# Designing a nanobody against a Chloroflexota response regulatory domain

The surface this nanobody covers is made of a helix, the loop leading into it and the edge of a neighboring strand, where hydrophobic side chains lie among polar and charged ones. It belongs to a response regulatory domain-containing protein from Chloroflexota.

Target sequence: MENYPRNAVLIYCKYDDTLGEAQSVLEKTGYIVSVACTFDGAMDLIRSTDFHYVLIDESVESVDQKYLVSESRRCNPDAAVILFNAVESILTRFRHARS

Starting nanobody: QVQLVESGGGLVQAGGSLRLSCAASGNSFRIYNMGWYRQTPGSQRELVATIDGPGSPNAGNTNYVDSVKGRFTISGDNAKNTVYLQMSSLKPEDTAVYYCNLLVVDEGTYVLNDYWGQGTQVTVSS

Structure prediction before any mutation:
């Protein structure tokens, strides 16, 4: 499949009400943002979409983070999986990972 | 880049013990999680035991698959980037290739990467 959305971003955050500003900024910049609040939801999205960026809340258990990294890279070898430790760090860490 | 070297596998009789070790080499990373996984032919790799590293907010936390609880102990030496798996009361069902896994976080970008060892065979004979 050659039509990967190079602007596809997944945000996995355990707290569904906290992402509004970060998601809005990314979407206004031209990214297609998907949000998951459960492990199974995140895995389903990863298997159905080749995300180039996957942002994972640091509070997610490390075993779940491990599986998310492995599956993201299996589905898209160029995927960057990025940790964030607070919603306000999402944009900063996203920009650093892109540079 | 990170390289992993596993050691300590081999042939052992049921009821015996083995100690696996896995040393990570490389720089510019913090260990987020280390662990051991195992695989038999025709099956998916199965988590055996993990321990959270100093890059994790939950450093020191362990996780075990139910079938090894009470028999296997994972431990780490974060100064040496090494994880150990002490396996006791081994059963023929523990026969598998054991793989070391390392999840690292890049200090500058916060990008996660995982790395796998080449695997070490553990064979438990009855």
């Amino acid at each position: 499949m050659e039509n990967y959305p190079r602007n596809a971003v997944l945000i996995y955050c355990k707290y569904d009400d906290t992402l509004g500003e970060a998601q809005s900024v990314l979407e206004k910049t031209g990214y297609i943002v998907s949000v998951a609040c459960t492990f199974d939801g995140a895995m389903d999205l990863i298997r159905s979409t080749d995300f180039h960026y996957v942002l994972i809340d640091e509070s997610v258990e490390s075993v779940d983070q491990k599986y998310l990294v492995s599956e993201s890279r299996r589905c898209n070898p160029d995927a960057a999986v990025i940790l964030f430790n607070a919603v306000e760090s999402i944009l900063t860490r996203f920009r650093h990972a892109r540079s | 880049q990170v390289q992993l070297v596993e050691s300590g596998g081999g042939l052992v009789q049921a009821g015996g013990s083995l100690r696996l070790s896995c040393a990570a080499s490389g720089n510019s990373f913090r260990i987020y999680n280390m662990g051991w996984y195992r695989q038999t032919p025709g099956s998916q790799r199965e988590l055996v035991a993990t321990i959270d590293g100093p890059g994790s907010p939950n450093a020191g936390n362990t996780n075990y698959v139910d079938s090894v609880k009470g028999r296997f102990t994972i431990s780490g030496d974060n100064a040496k980037n090494t994880v150990y798996l002490q396996m006791s009361s081994l059963k023929p069902e523990d026969t598998a290739v054991y793989y070391c896994n390392l999840l690292v976080v890049d200090e500058g970008t916060y990008v996660l990467n995982d790395y796998w060892g080449q695997g070490t065979q553990v064979t438990v004979s009855s």

All structures and outcomes here are computed by a structural model, so they are plausible but unmeasured. Residues are numbered sequentially along each chain, not by an antibody scheme.

At the start, the binder's CDR1 loop meets target E58, S62 and Q65. Its CDR3 loop covers K66 and V69 on the target helix and pairs, backbone to backbone, with V81 and L83 on the target strand. This design is the first running best.

## L112→E

In predicted binding, is the L112→E variant an improvement or a regression over the running best? A regression. Binder L112, in CDR3, rests against target V69, V81 and L83, while its backbone hydrogen-bonds to target R73 and V81. The variant cannot be placed reliably, but burying a charge among these hydrophobic residues is probably costly.

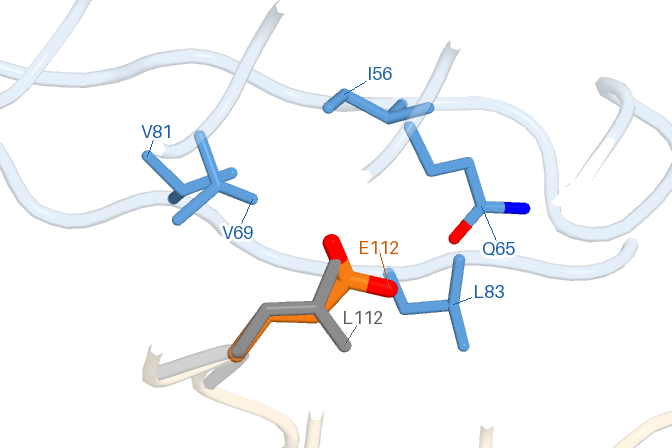
L112→E near target I56, Q65, V69, V81 and L83, with the old side chain gray, the new one orange and target residues blue. Only one of the repeated predictions is pictured each time, with dashes for its possible hydrogen bonds; the text counts only contacts that most of the models share.

## V105→P + Y110→A

With V105→P + Y110→A, is the binder predicted to become less sticky toward the target? Yes, less sticky. In CDR3, V105 touches target L83, and Y110 pairs with the L83 backbone and leans on target R93. No dependable structure emerges for the variant. Proline may distort the loop and alanine removes a ring, but their effects cannot be separated.

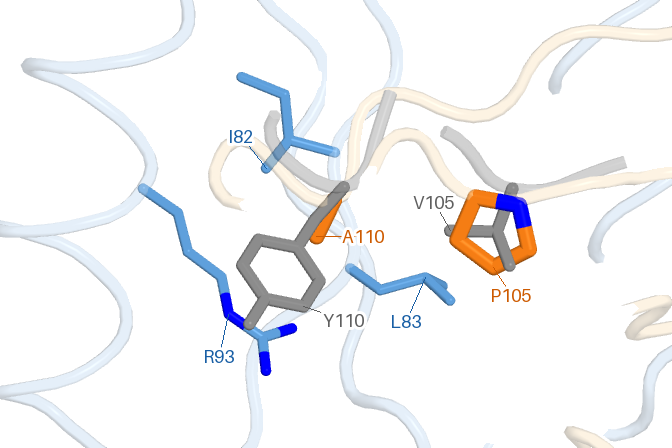
V105→P + Y110→A near target I82, L83 and R93.

## L112→M

Is L112→M expected to enhance or reduce affinity? It is expected to do neither. Methionine keeps the packing against target V69 and L83 and the backbone bond to V81, though not the bond to R73. Another long hydrophobic side chain seems acceptable here, and the running best keeps leucine.

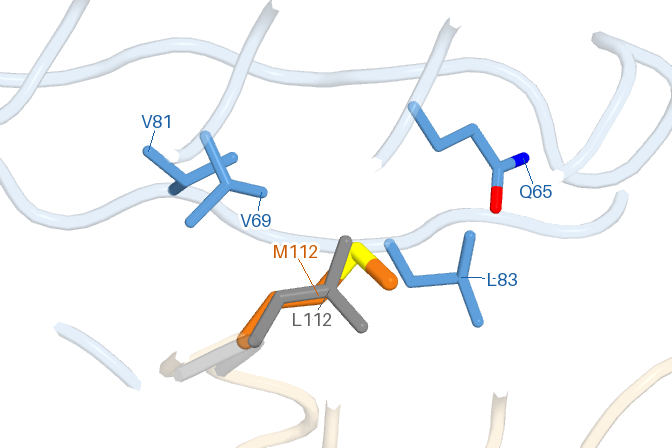
L112→M near target Q65, V69, V81 and L83.

## L112→N

Could L112→N weaken the interaction with the target? Yes, it is predicted to weaken it greatly. The new contacts are uncertain, but asparagine is short and polar, a poor match for target V69, V81 and L83. Since it is neutral, losing hydrophobic packing seems harmful even without adding a charge.

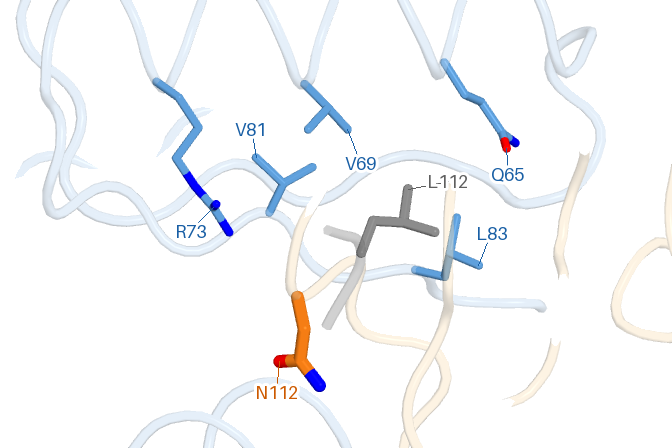
L112→N laid onto the earlier design's pose, near target Q65, V69, R73, V81 and L83.

## Y32→R

Does the Y32→R variant gain or lose predicted affinity compared with the running best? It gains affinity and becomes the running best. In CDR1, arginine keeps tyrosine's hydrogen bond to the target E58 backbone and its contact with L83. It gives up packing on target S62 and Q65 and a bond to Q65, while its own backbone now bonds to S62. A positive charge may also suit the acidic target loop carrying E58 and E61.

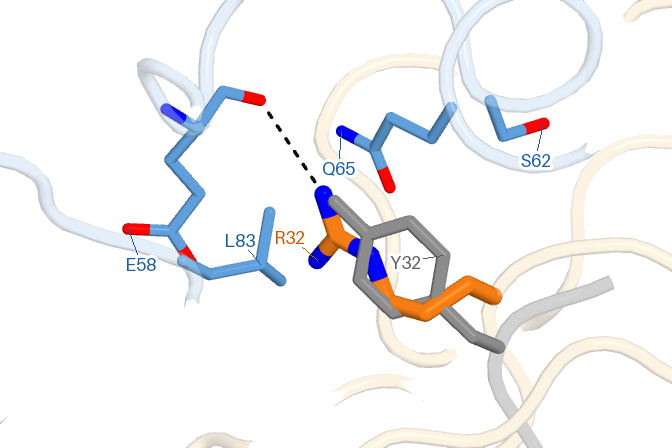
Y32→R near target E58, S62, Q65 and L83.

## Y110→K + L112→E

After Y110→K + L112→E, is the binder expected to attach better than before? No, far less well. Both original CDR3 residues pair with the target strand, and the variant has no trustworthy placement. Glutamate at 112 is already unfavorable alone, so it probably contributes, while lysine's share is unknown.

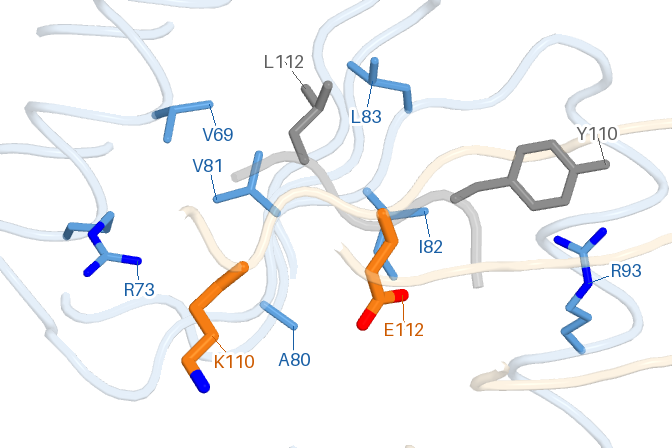
Y110→K + L112→E near target V69, R73, V81, L83 and R93.

## L103→D

Is L103→D an improvement or a regression in modelled binding? A regression. Binder L103, in CDR3, lies across target Q65, K66 and V69. Aspartate instead hydrogen-bonds to Q65 and forms a salt bridge with K66, and binder N33 and N101 also gain bonds to K66. However, binder D114 loses its own bridge to that lysine. The new polar contacts apparently do not repay the lost bridge and packing.

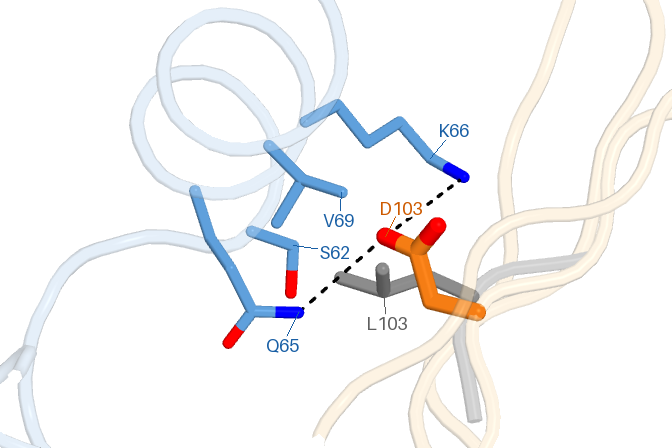
L103→D near target S62, Q65, K66 and V69.

## N33→D

Does N33→D make the binder less sticky in the predictions? Yes, less sticky. N33, in CDR1, hydrogen-bonds to target S62. Aspartate still touches that serine but loses the bond, as does binder D52. Two negative side chains so close together may disrupt the arrangement around S62.

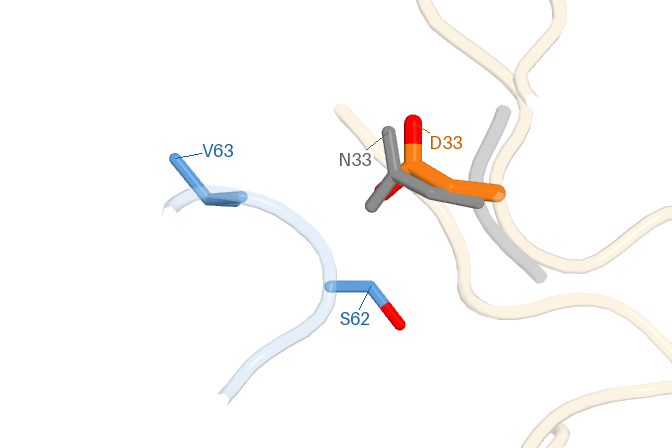
N33→D near target S62 and V63.

## P57→R + N113→Q

Is P57→R + N113→Q expected to be affinity-enhancing or affinity-reducing? Neither, so the pair is not carried forward. In CDR2, proline only grazes target E58, whereas arginine rests on S59. In CDR3, glutamine loses asparagine's hydrogen bond to target R73. Elsewhere, binder T109 gains a bond to target R93, binder Y110 leaves R93, and binder R32 loses its bond to target E58. These changes may cancel out.

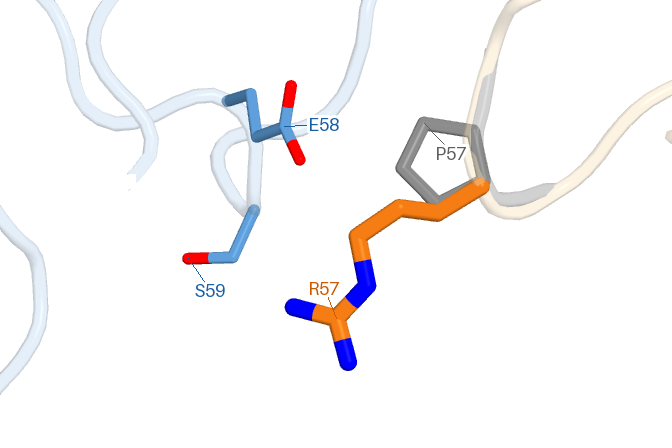
P57→R near target E58 and S59.

## R32→L + N33→T

Could R32→L + N33→T weaken the interaction? Yes, it is predicted to. Threonine preserves the hydrogen bond from position 33 to target S62. Leucine loses arginine's bonds to target E58 and S62 and only brushes Q65 and L83. The contacts point toward position 32, although this pair cannot isolate it.

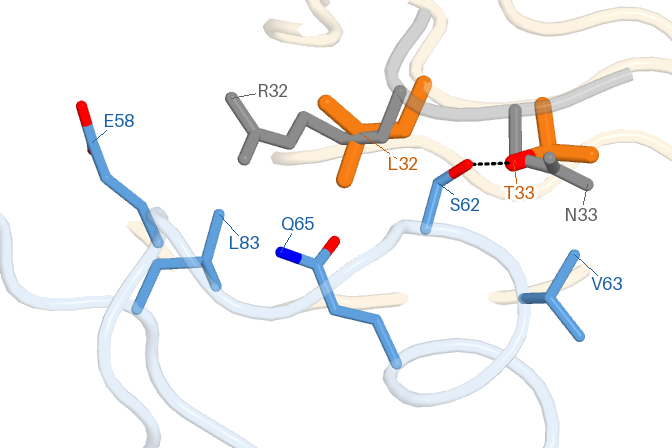
R32→L + N33→T near target E58, S62, V63, Q65 and L83.

## L103→I

Does the L103→I variant gain or lose computed affinity? It loses affinity. Isoleucine retains contact with target K66 but no longer packs against Q65 or V69. It is the same size as leucine but branches closer to the backbone, which suggests that shape matters here as well as hydrophobicity.

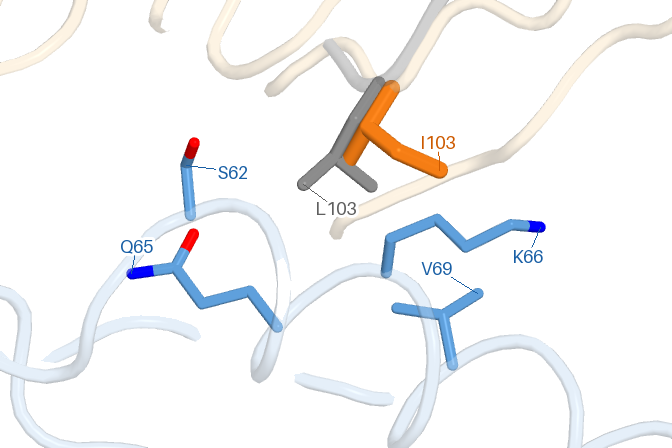
L103→I near target S62, Q65, K66 and V69.

## N33→F + L112→M

After N33→F + L112→M, is the binder predicted to attach better than before? Yes, it attaches better, and both substitutions join R32 in the running best. Phenylalanine trades a hydrogen bond to target S62 for broader packing across S62, V63 and K66. Methionine reaches target I56 and keeps Q65, V69, L83 and the backbone bond to V81, but loses the V81 packing and the R73 bond. Binder N101 and T109 also gain bonds to target K66 and R93, respectively. The earlier neutral result for L112→M hints that phenylalanine matters more, but neither is tested alone in this background.

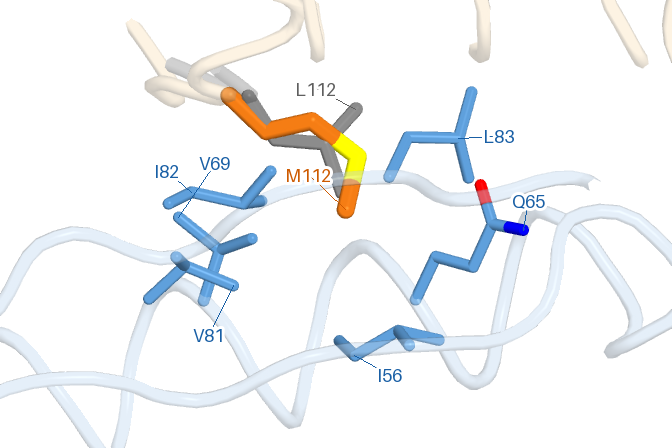
L112→M near target I56, Q65, V69, V81, I82 and L83.

## R32→L + V111→T

For predicted binding, is R32→L + V111→T an improvement or a regression? A large regression. In the running best, R32 hydrogen-bonds to target E58, S62 and Q65, while V111 in CDR3 only skims target V81 and I82. Losing arginine's bonds is a plausible cost, but the variant's position is too uncertain for contacts to explain the size of the drop.

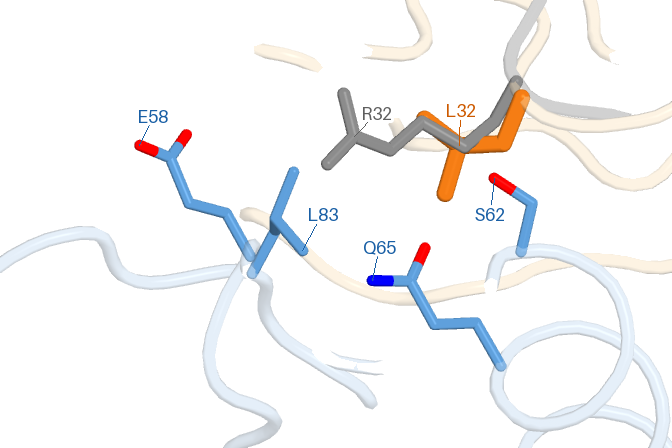
R32→L laid onto the earlier design's pose, near target E58, S62, Q65 and L83.

## L103→F + M112→S

With L103→F + M112→S, is the binder expected to become less sticky? Yes, much less sticky. Phenylalanine covers the same target residues as leucine: Q65, K66 and V69. Serine keeps the backbone pairing with target V81 and adds a hydrogen bond there, but loses all of methionine's packing. That loss is the likelier cause, although the bulkier ring and shifts elsewhere may contribute.

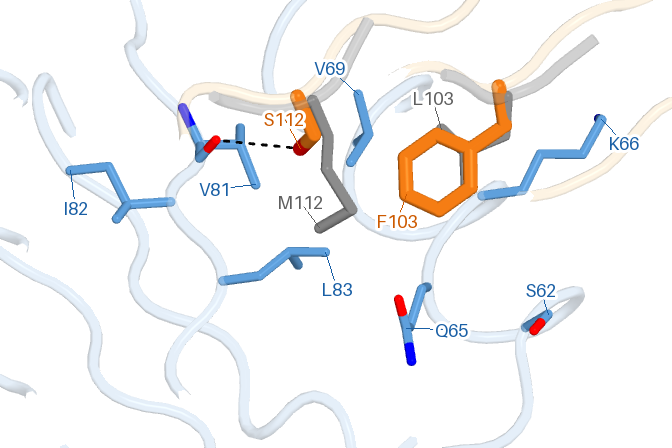
L103→F + M112→S near target Q65, K66, V69, V81 and L83.

## T109→D

Is T109→D expected to raise or lower affinity? Neither, and the running best keeps threonine. This CDR3 residue exchanges a backbone hydrogen bond to target R93 for contact with H96, while binder Y110 shifts its packing from target L83 to R93. This part of the interface appears to tolerate some rearrangement.

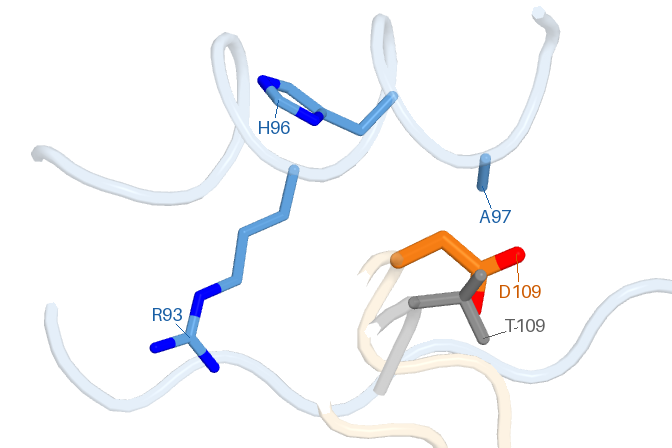
T109→D near target R93, H96 and A97.

## P57→S

Could P57→S weaken the interaction with the target? Unlikely; it is predicted to stay similar, and proline remains. Proline now rests on target S59, which serine hardly reaches, and binder R32 picks up contact with target L83. This CDR2 contact probably contributes little.

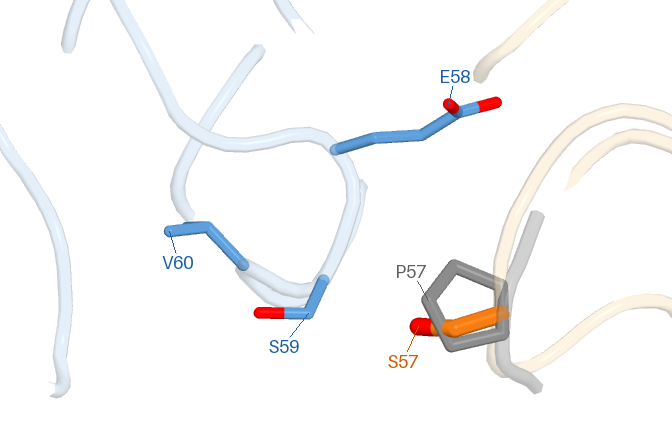
P57→S near target E58, S59 and V60.

## R32→L

Does the R32→L variant gain or lose predicted affinity compared with the running best? It loses affinity. Leucine keeps the backbone bond to target S62 and touches L83, but its side chain cannot hydrogen-bond to E58 or Q65. Binder Y110 and M112 also lose packing against target L83 and I56, respectively. Arginine's long, polar side chain therefore seems useful, and the steeper drop with R32→L + V111→T suggests that V111→T adds a cost in that pair.

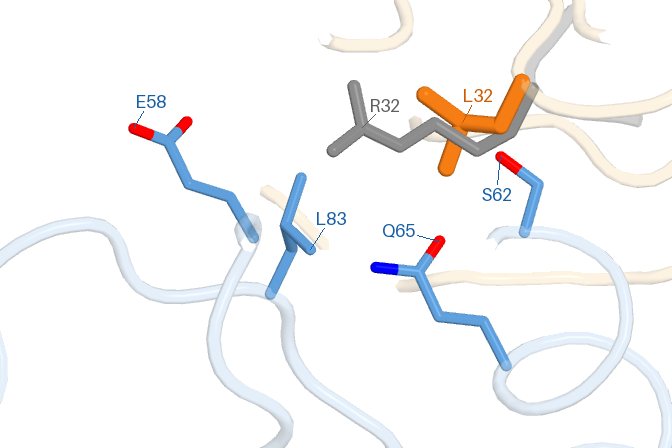
R32→L near target E58, S62, Q65 and L83.

## What this target wants from a binder

The best design overall carries Y32→R + N33→F + L112→M. It is predicted to bind far better than the starting design, with moderate confidence in the modelled interface.

Final nanobody: QVQLVESGGGLVQAGGSLRLSCAASGNSFRIRFMGWYRQTPGSQRELVATIDGPGSPNAGNTNYVDSVKGRFTISGDNAKNTVYLQMSSLKPEDTAVYYCNLLVVDEGTYVMNDYWGQGTQVTVSS

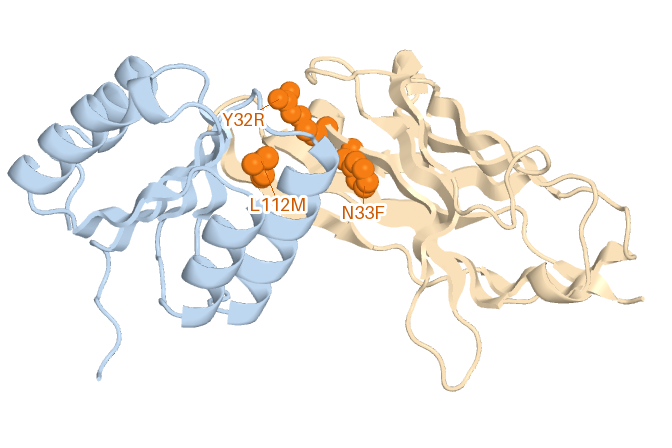
The whole final complex, with the target pale blue, the binder pale orange and the side chains that differ from the start as orange spheres.

The predictions favor a hydrophobic center in CDR3. Binder position 112 needs leucine or methionine against target V69 and L83, and position 103 does best with leucine across Q65, K66 and V69. Around them, the best design retains the backbone pairing of binder 110 and 112 with the target strand, the bond from binder N113 to target R73, and the salt bridge from binder D114 to target K66.

In CDR1, the predictions favor arginine at 32, reaching the target E58 backbone and Q65. Alongside M112, they also favor phenylalanine at 33, lying over target S62, V63 and K66. Binder positions 57 and 109 appear tolerant, with no gain from the substitutions tried.

The predictions disfavor charged or short polar residues at binder position 112, aspartate at 33 or 103, isoleucine at 103, leucine at 32, and V105→P + Y110→A. At the center of this surface, new hydrogen bonds and salt bridges do not appear to make up for lost hydrophobic packing.